Fitting a helical minibinder to the copper chaperone PCu(A)C

Our starting design was a helical minibinder of 84 residues, modelled against the copper chaperone PCu(A)C from Pseudomonadota. Every structure and every effect on binding described here was inferred by computation, and none was observed in an experiment.

Target sequence: MLGLFSRRRLMVALASAVAASAAWAQPVVQVQDAWARATVPGQGATGAFMTLMAPQGATLVGVSSPTATAELHEMAMDGNVMRMRPLASLALPPGQAVTLKPGGLHVMLLDLKAPLAAGTTLPLTLQLRDAKGATTALDVQVTVRALNGGAMGQGMGHGPAHGR

Starting binder sequence: QSQEELQDAIDEFLEILVYLLEKNGQPLSREDVEELYSLSRDLERAFRFMKKLYEKYKGKISDEDRREIEEMLDELDEFFRKRQ

Predicted complex (target, then binder):
Amino acid sequence: MLGLFSRRRLMVALASAVAASAAWAQPVVQVQDAWARATVPGQGATGAFMTLMAPQGATLVGVSSPTATAELHEMAMDGNVMRMRPLASLALPPGQAVTLKPGGLHVMLLDLKAPLAAGTTLPLTLQLRDAKGATTALDVQVTVRALNGGAMGQGMGHGPAHGR
Amino acid sequence: QSQEELQDAIDEFLEILVYLLEKNGQPLSREDVEELYSLSRDLERAFRFMKKLYEKYKGKISDEDRREIEEMLDELDEFFRKRQ
Repeated sequence: MLGLFSRRRLMVALASAVAASAAWAQPVVQVQDAWARATVPGQGATGAFMTLMAPQGATLVGVSSPTATAELHEMAMDGNVMRMRPLASLALPPGQAVTLKPGGLHVMLLDLKAPLAAGTTLPLTLQLRDAKGATTALDVQVTVRALNGGAMGQGMGHGPAHGR
Repeated sequence: QSQEELQDAIDEFLEILVYLLEKNGQPLSREDVEELYSLSRDLERAFRFMKKLYEKYKGKISDEDRREIEEMLDELDEFFRKRQ
């Protein structure tokens, strides 16, 4: 008589197969062209920028870095003034690219522990909620760009994910 | 291409200025932003207005934080002179 042990081994095998299939599912969010502005000595803050695309939709619910305080911000007109506001979250509609850029939606890196040197990278973690409500974290390496080389035209027209 | 580069420079200038002003609880006027954007096709006038705008608001920014935007203006001045 096949006992309860045979059914348990079959259930474990089925669970393993399901987990393996989920491991190659498409990414929750694709990140392109992640960069931050290099800082001068004494500078305590800078911006970080990227393009995000969630094929099935997602919500960016936070940002963090081990080397700085990171916050989502929006620069927008508010009546008769321009303001910069922190955002608790950012919607990523399905299949639509959302660009974090100077003068718009962006990440502020605050309380910098050390200057950000051009040609280096910094770690940034995106906290995401997918279309099913599950929370995940995505680690991003952010390229630090020079003040005079990256912002004035080379960065916008030179990005590998943007250009050919 | 010069148009895109100037627009990027304007956007980065405004981002830094707005951040520094918000850090000190100060607003940046809509009219000043709109005037700068109206100059987006005129390199010399736009850059001259950026300097004028900084001078207007610098008293509302701490002495320590002024160095950041002054360095940015110096880098933009160098960048545009090389492109002439």

The binder's first helix lay across the target's strands, meeting Met75, Met82, Met84, His106 and Met108, with salt bridges from binder Glu12 to target Arg37 and from binder Glu22 to target Arg83. The following loop and second helix ran beside target residues 77 to 82, while the fourth helix reached target Gln43 and Leu147. Each variant was built on the running best and compared with it.

1. With D8M, E22Y and R30W, the modelled interface deteriorated. Binder Met8 found target Leu147, and both new aromatic rings made contacts, but the pose shifted. Binder position 22 lost its salt bridge to target Arg83 and its hydrogen bond to the Met84 backbone, while position 30 lost its bond to the Gly79 backbone. Added packing apparently could not replace those polar links.

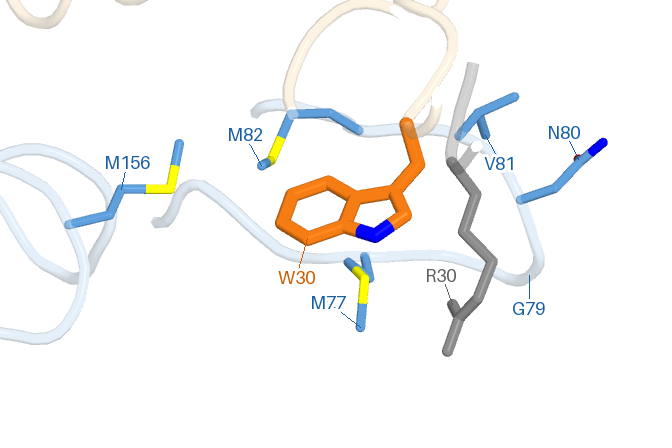
R30W beside target Met77 and Gly79 to Met82, with the old side chain gray, the new one orange and target residues blue. Each close-up shows one of several predicted models, with close polar atoms joined by dashes; the text counts only contacts that most of the models share.

2. L14Y, E68R and F79L were predicted to destabilize the complex severely. Binder Leu14 had rested on target Met75, Glu68 on Gln43, and Phe79 had grazed Asn148. The variant could not be placed reliably, so there were no new contacts to explain the loss.

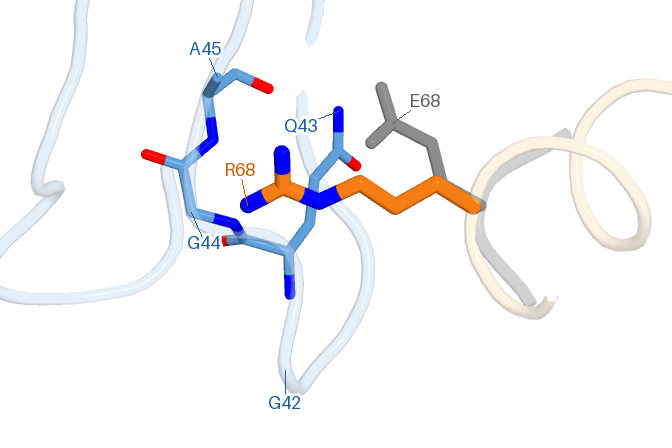
E68R near target Gly42 to Ala45, with the variant laid onto the earlier design's pose.

3. The modelled interface deteriorated sharply with E5D, E22R and E68K, and again the pose was uncertain. Binder Glu5 had held no stable contact, but the other mutations reversed charges at the interface. Arginine at binder position 22 would face target Arg83, plausibly turning attraction into repulsion.

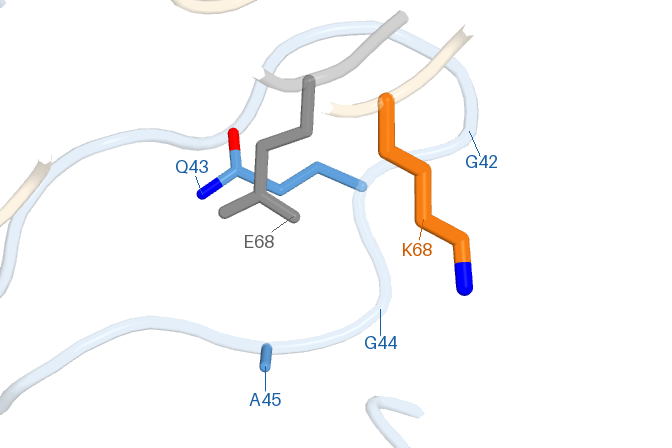
E68K near target Gly42 to Ala45.

4. Pairing L28W with R30K was also predicted to destabilize the complex greatly, leaving no trustworthy pose. Binder Leu28 and Arg30 had made backbone-to-backbone hydrogen bonds with target Met82 and Asn80. Such bonds need close alignment, which a bulky tryptophan might have disturbed.

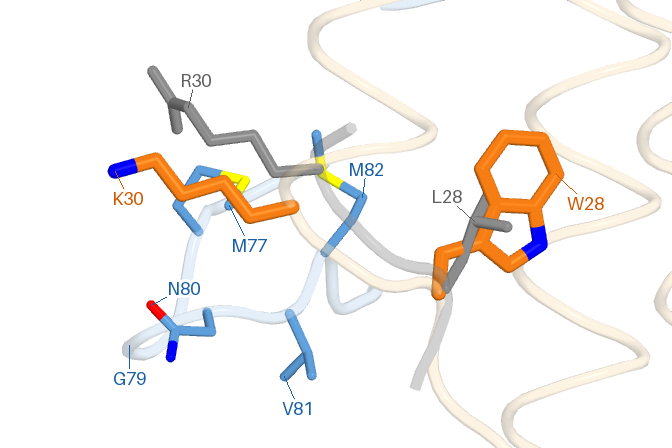
R30K and L28W alongside target Met77 and Gly79 to Met82.

5. D11L and E15M were predicted to stabilize the complex substantially, and this variant became the running best. In the first helix, binder Leu11 kept the contact with target Pro102 and added Gly103. Binder Met15 retained target Met75, Pro102 and His106 and also reached Phe49 and Gly103. Burying a carboxylate costs it its water, so two nonpolar side chains probably suited this largely hydrophobic patch better, though their separate shares were unknown.

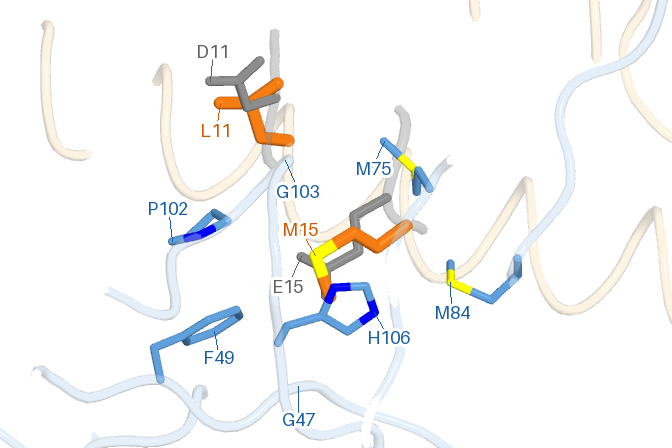
E15M and D11L with target Phe49, Met75, Met84, Pro102, Gly103 and His106.

6. Under E5D, R30Q and E71R, the modelled interface deteriorated. Binder position 5 remained marginal, and position 71 still touched target Val40. The clearest loss came at binder position 30, where glutamine kept the backbone pairing with target Asn80 but lacked arginine's hydrogen bond to Gly79, perhaps for want of reach.

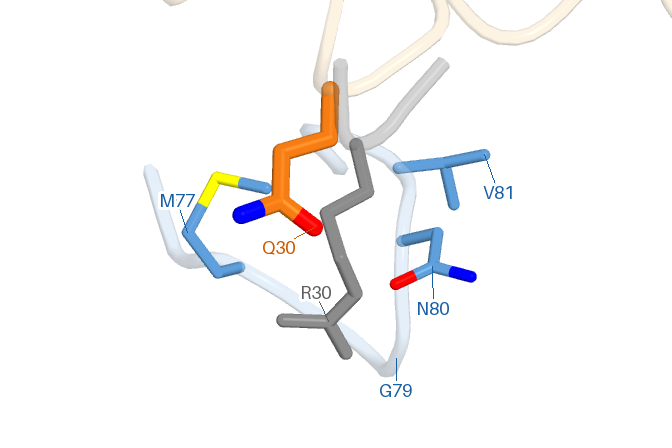
R30Q beside target Met77, Gly79, Asn80 and Val81.

7. E5K and Y19R left the modelled interface about as favorable as before, and neither was kept. Binder Lys5 only brushed the target. Binder Arg19 held on to target Leu110 but gave up tyrosine's contact with Met108. Arginine's long aliphatic stem may have stood in for part of the ring.

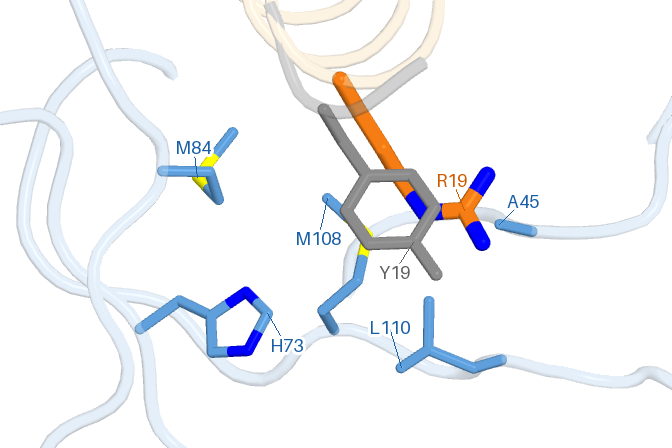
Y19R near target His73, Met84, Met108 and Leu110.

8. A large deterioration of the modelled interface followed Y19A and E71F. Binder Ala19 touched target Met84 but no longer reached Met108 or Leu110, and other first-helix contacts with Pro102 and Met82 disappeared. Binder Phe71 spread from target Val40 onto Pro41 and Gly42. Set beside the previous variant, this suggested that position 19 needed a sizeable side chain.

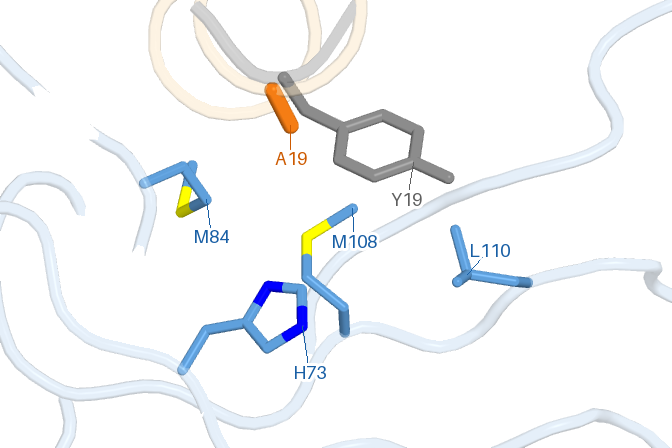
Y19A near target His73, Met84, Met108 and Leu110.

9. The modelled interface improved with V18T and E75Q, and both were carried forward. Binder Thr18 kept target Met84 but lost Met82, while Gln75 kept target Val40 but lost Leu147. Elsewhere, binder Met15 exchanged target Pro102 for Met108, and Glu22 gained packing on Met84. The mutated residues' own contacts did not explain the gain, which may have reflected a resettling of the first helix.

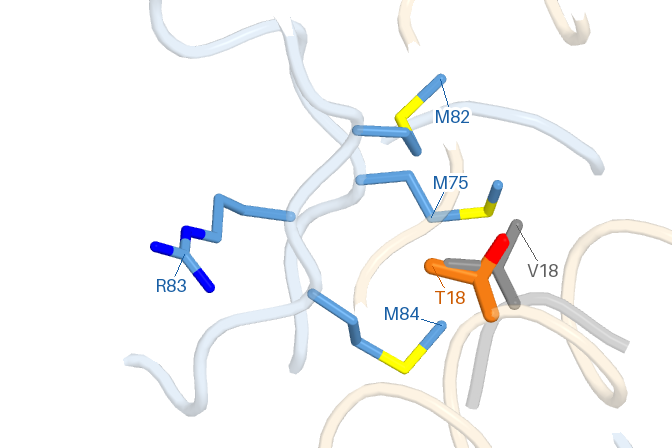
V18T among target Met75, Met82, Arg83 and Met84.

10. L11R, E68I and M72F were predicted to destabilize the complex. Binder Arg11 still met target Pro102, but put a charge back beside it. In the fourth helix, Ile68 touched target Gln43 yet could not make glutamate's hydrogen bonds to the Gly44 and Ala45 backbone, and Phe72 left Gln43 for Leu147. A looser hold on that target loop was one plausible cost.

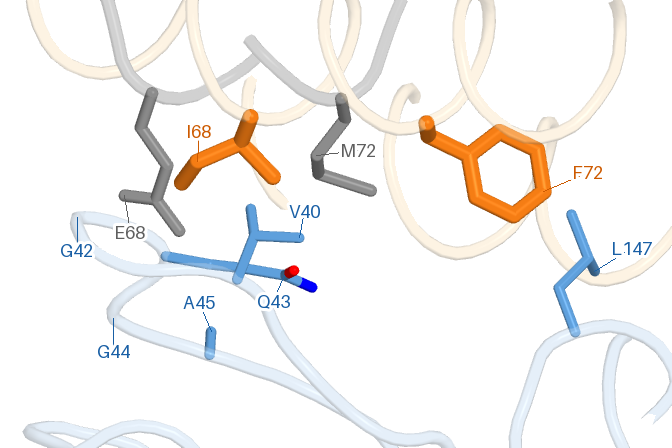
E68I and M72F near target Val40, Gly42 to Ala45 and Leu147.

11. With Y19F and Q75L, the modelled interface deteriorated. Binder Phe19 preserved the packing on target Met108 and Leu110, but traded His73 for Ala45. Binder Leu75 moved from target Val40 to Leu147, and Glu68 lost its bond to the Ala45 backbone. Extra hydrophobicity was evidently not enough here.

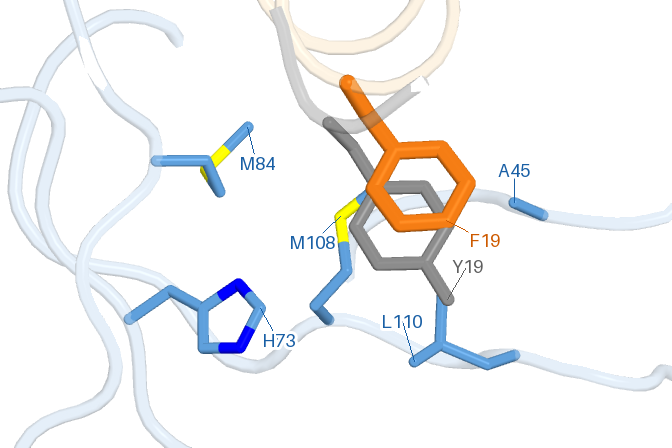
Y19F with target Ala45, His73, Met84, Met108 and Leu110.

12. The combination of E12T and I16L was predicted to destabilize the complex. Binder Glu12 had formed a salt bridge with target Arg37 and lain against Phe49 and Pro102, whereas the short, neutral threonine merely touched Arg37. Binder Leu16 only skimmed target Ala45, where isoleucine had packed. Position 12 had probably benefited from both length and negative charge.

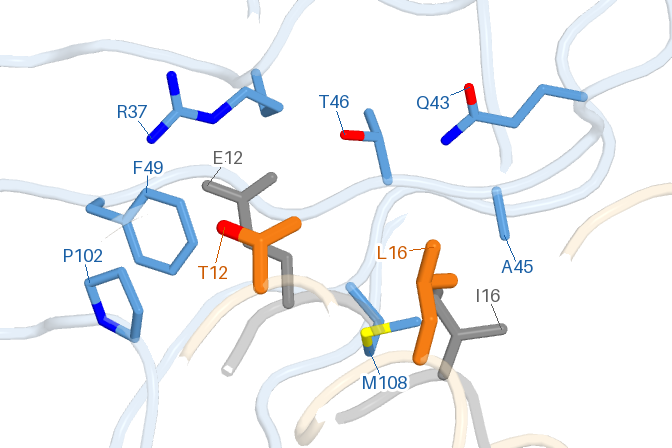
E12T and I16L near target Arg37, Ala45, Phe49 and Pro102.

13. E34A and L76V made the modelled interface deteriorate markedly. Binder position 34 lost a faint contact with target Met77, and the shorter Val76 hardly reached target Leu147, which leucine had covered. These small changes did not fully account for so large an effect.

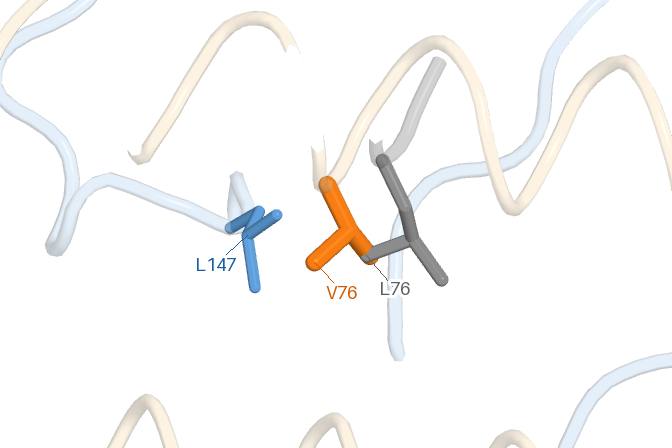
L76V beside target Leu147.

14. Together, M15L, T18L and R30Y were predicted to destabilize the complex strongly. Binder Leu15 kept target Phe49 and His106 and gained Met84, but lost Met75 and Met108. Binder Leu18 lost threonine's packing on Met84, and Tyr30 lacked the bond to the target's Gly79 backbone. Methionine's flexible, unbranched chain may have fitted this patch better than leucine's fork.

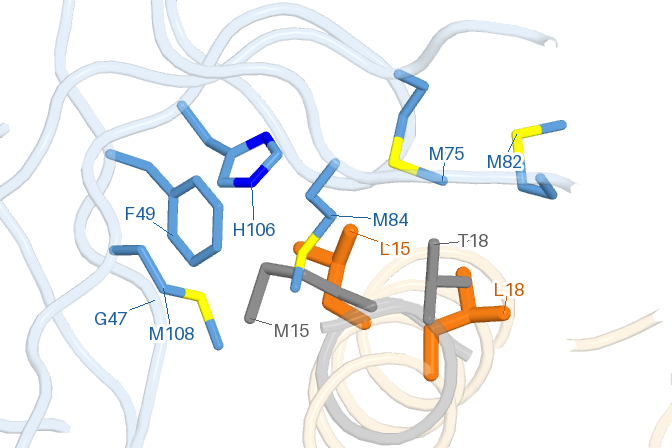
M15L and T18L among target Phe49, Met75, Met82, Met84, His106 and Met108.

15. For P27L, V33A and E71R, the modelled interface improved, giving a new running best. In the binder's loop, Leu27 extended proline's contact with target Val81 to Arg83, while Ala33 preserved the packing on Met77 and Met82. Binder Arg71 added contact with target Pro41 and a hydrogen bond to its backbone. The gain came even though binder Glu22 lost its salt bridge. E71R had also appeared in the less favorable sixth variant, without that hydrogen bond, so its value may have depended on context.

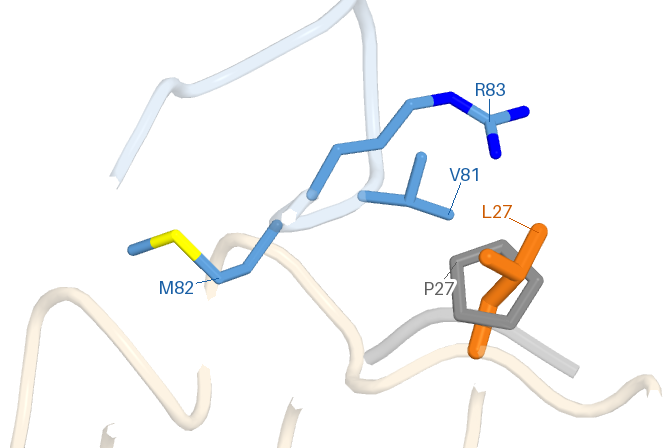
P27L beside target Val81, Met82 and Arg83.

16. I16P, L20Y and D65Q were predicted to destabilize the complex heavily. Binder Ile16 had by now only grazed the target, and Pro16, Tyr20 and Gln65 made little or no contact. However, neighboring Met15 lost target Pro102 and Gly103. Proline lacks the backbone hydrogen that a helix needs, so it may have distorted the main binding helix.

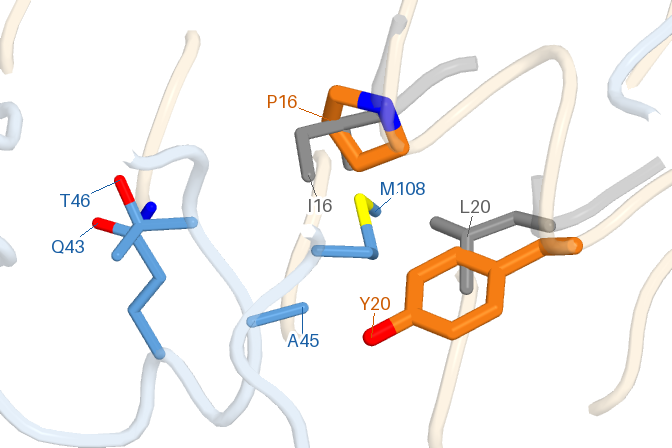
I16P and L20Y near target Gln43, Ala45, Thr46 and Met108.

17. With I16P, E22Q and S29A, the modelled interface deteriorated steeply. Binder Gln22 reproduced glutamate's contacts, including the bond to the target's Met84 backbone, and Ala29 stayed as peripheral as serine. Pro16 made no lasting contact, while binder Asp8 and Glu12 lost target Pro102 and Met15 lost Gly103, consistent with a disturbed helix.

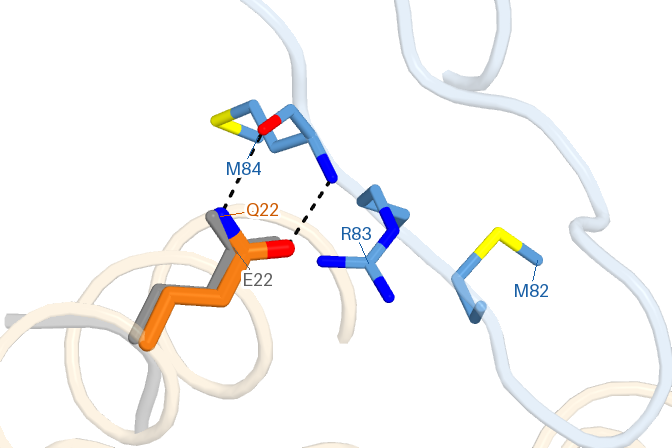
E22Q beside target Met82, Arg83 and Met84.

18. I16P, S29A and L36V were likewise predicted to destabilize the complex greatly. Binder Pro16 and Ala29 only brushed the target, and position 36 had no stable contact before or after. Once more, binder Met15 lost target Gly103. Proline was the shared suspect in these three variants, although it was never tested alone.

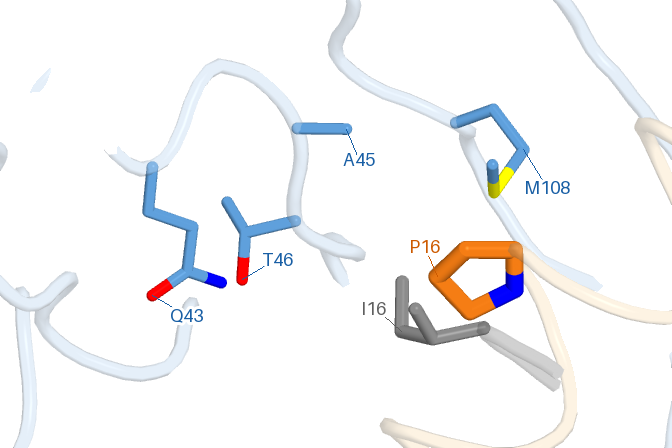
I16P near target Gln43, Ala45, Thr46 and Met108.

The best design overall was the fifteenth variant, carrying D11L, E15M, V18T, P27L, V33A, E71R and E75Q. Its interface was modelled with confidence, and its predicted complex was far more stable than the starting one.

Final binder sequence: QSQEELQDAILEFLMILTYLLEKNGQLLSREDAEELYSLSRDLERAFRFMKKLYEKYKGKISDEDRREIERMLDQLDEFFRKRQ

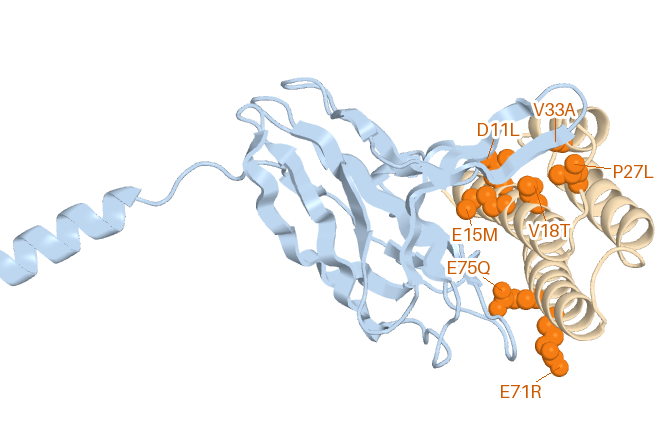
The whole final complex, with the target pale blue, the binder pale orange and side chains that differ from the start as orange spheres.

What did this target want? Since mutations always came in groups, the preferences at single positions remained inferences. The predictions favored an unbroken first helix with leucine at binder position 11 and methionine at 15, covering target Pro102, Phe49 and Met75. Around them, they favored a small threonine at 18, a large side chain such as tyrosine at 19 over target Met108 and Leu110, glutamate at 12 facing Arg37, and a side chain at 22 able to bond to the Met84 backbone.

At the edges, the predictions favored binder Leu27 against target Val81 and Arg83, backbone pairing through Leu28 and Arg30, and arginine's bond to target Gly79. In the fourth helix, they favored binder Glu68 and Arg71 bonding to the backbone of the target's Pro41 to Gly44 loop, with Gln75 and Leu76 beside Leu147. They disfavored proline within the first helix, charge on the hydrophobic patch around target Pro102, shortening binder positions 19 or 76, and trading well-placed hydrogen bonds for hydrophobic bulk.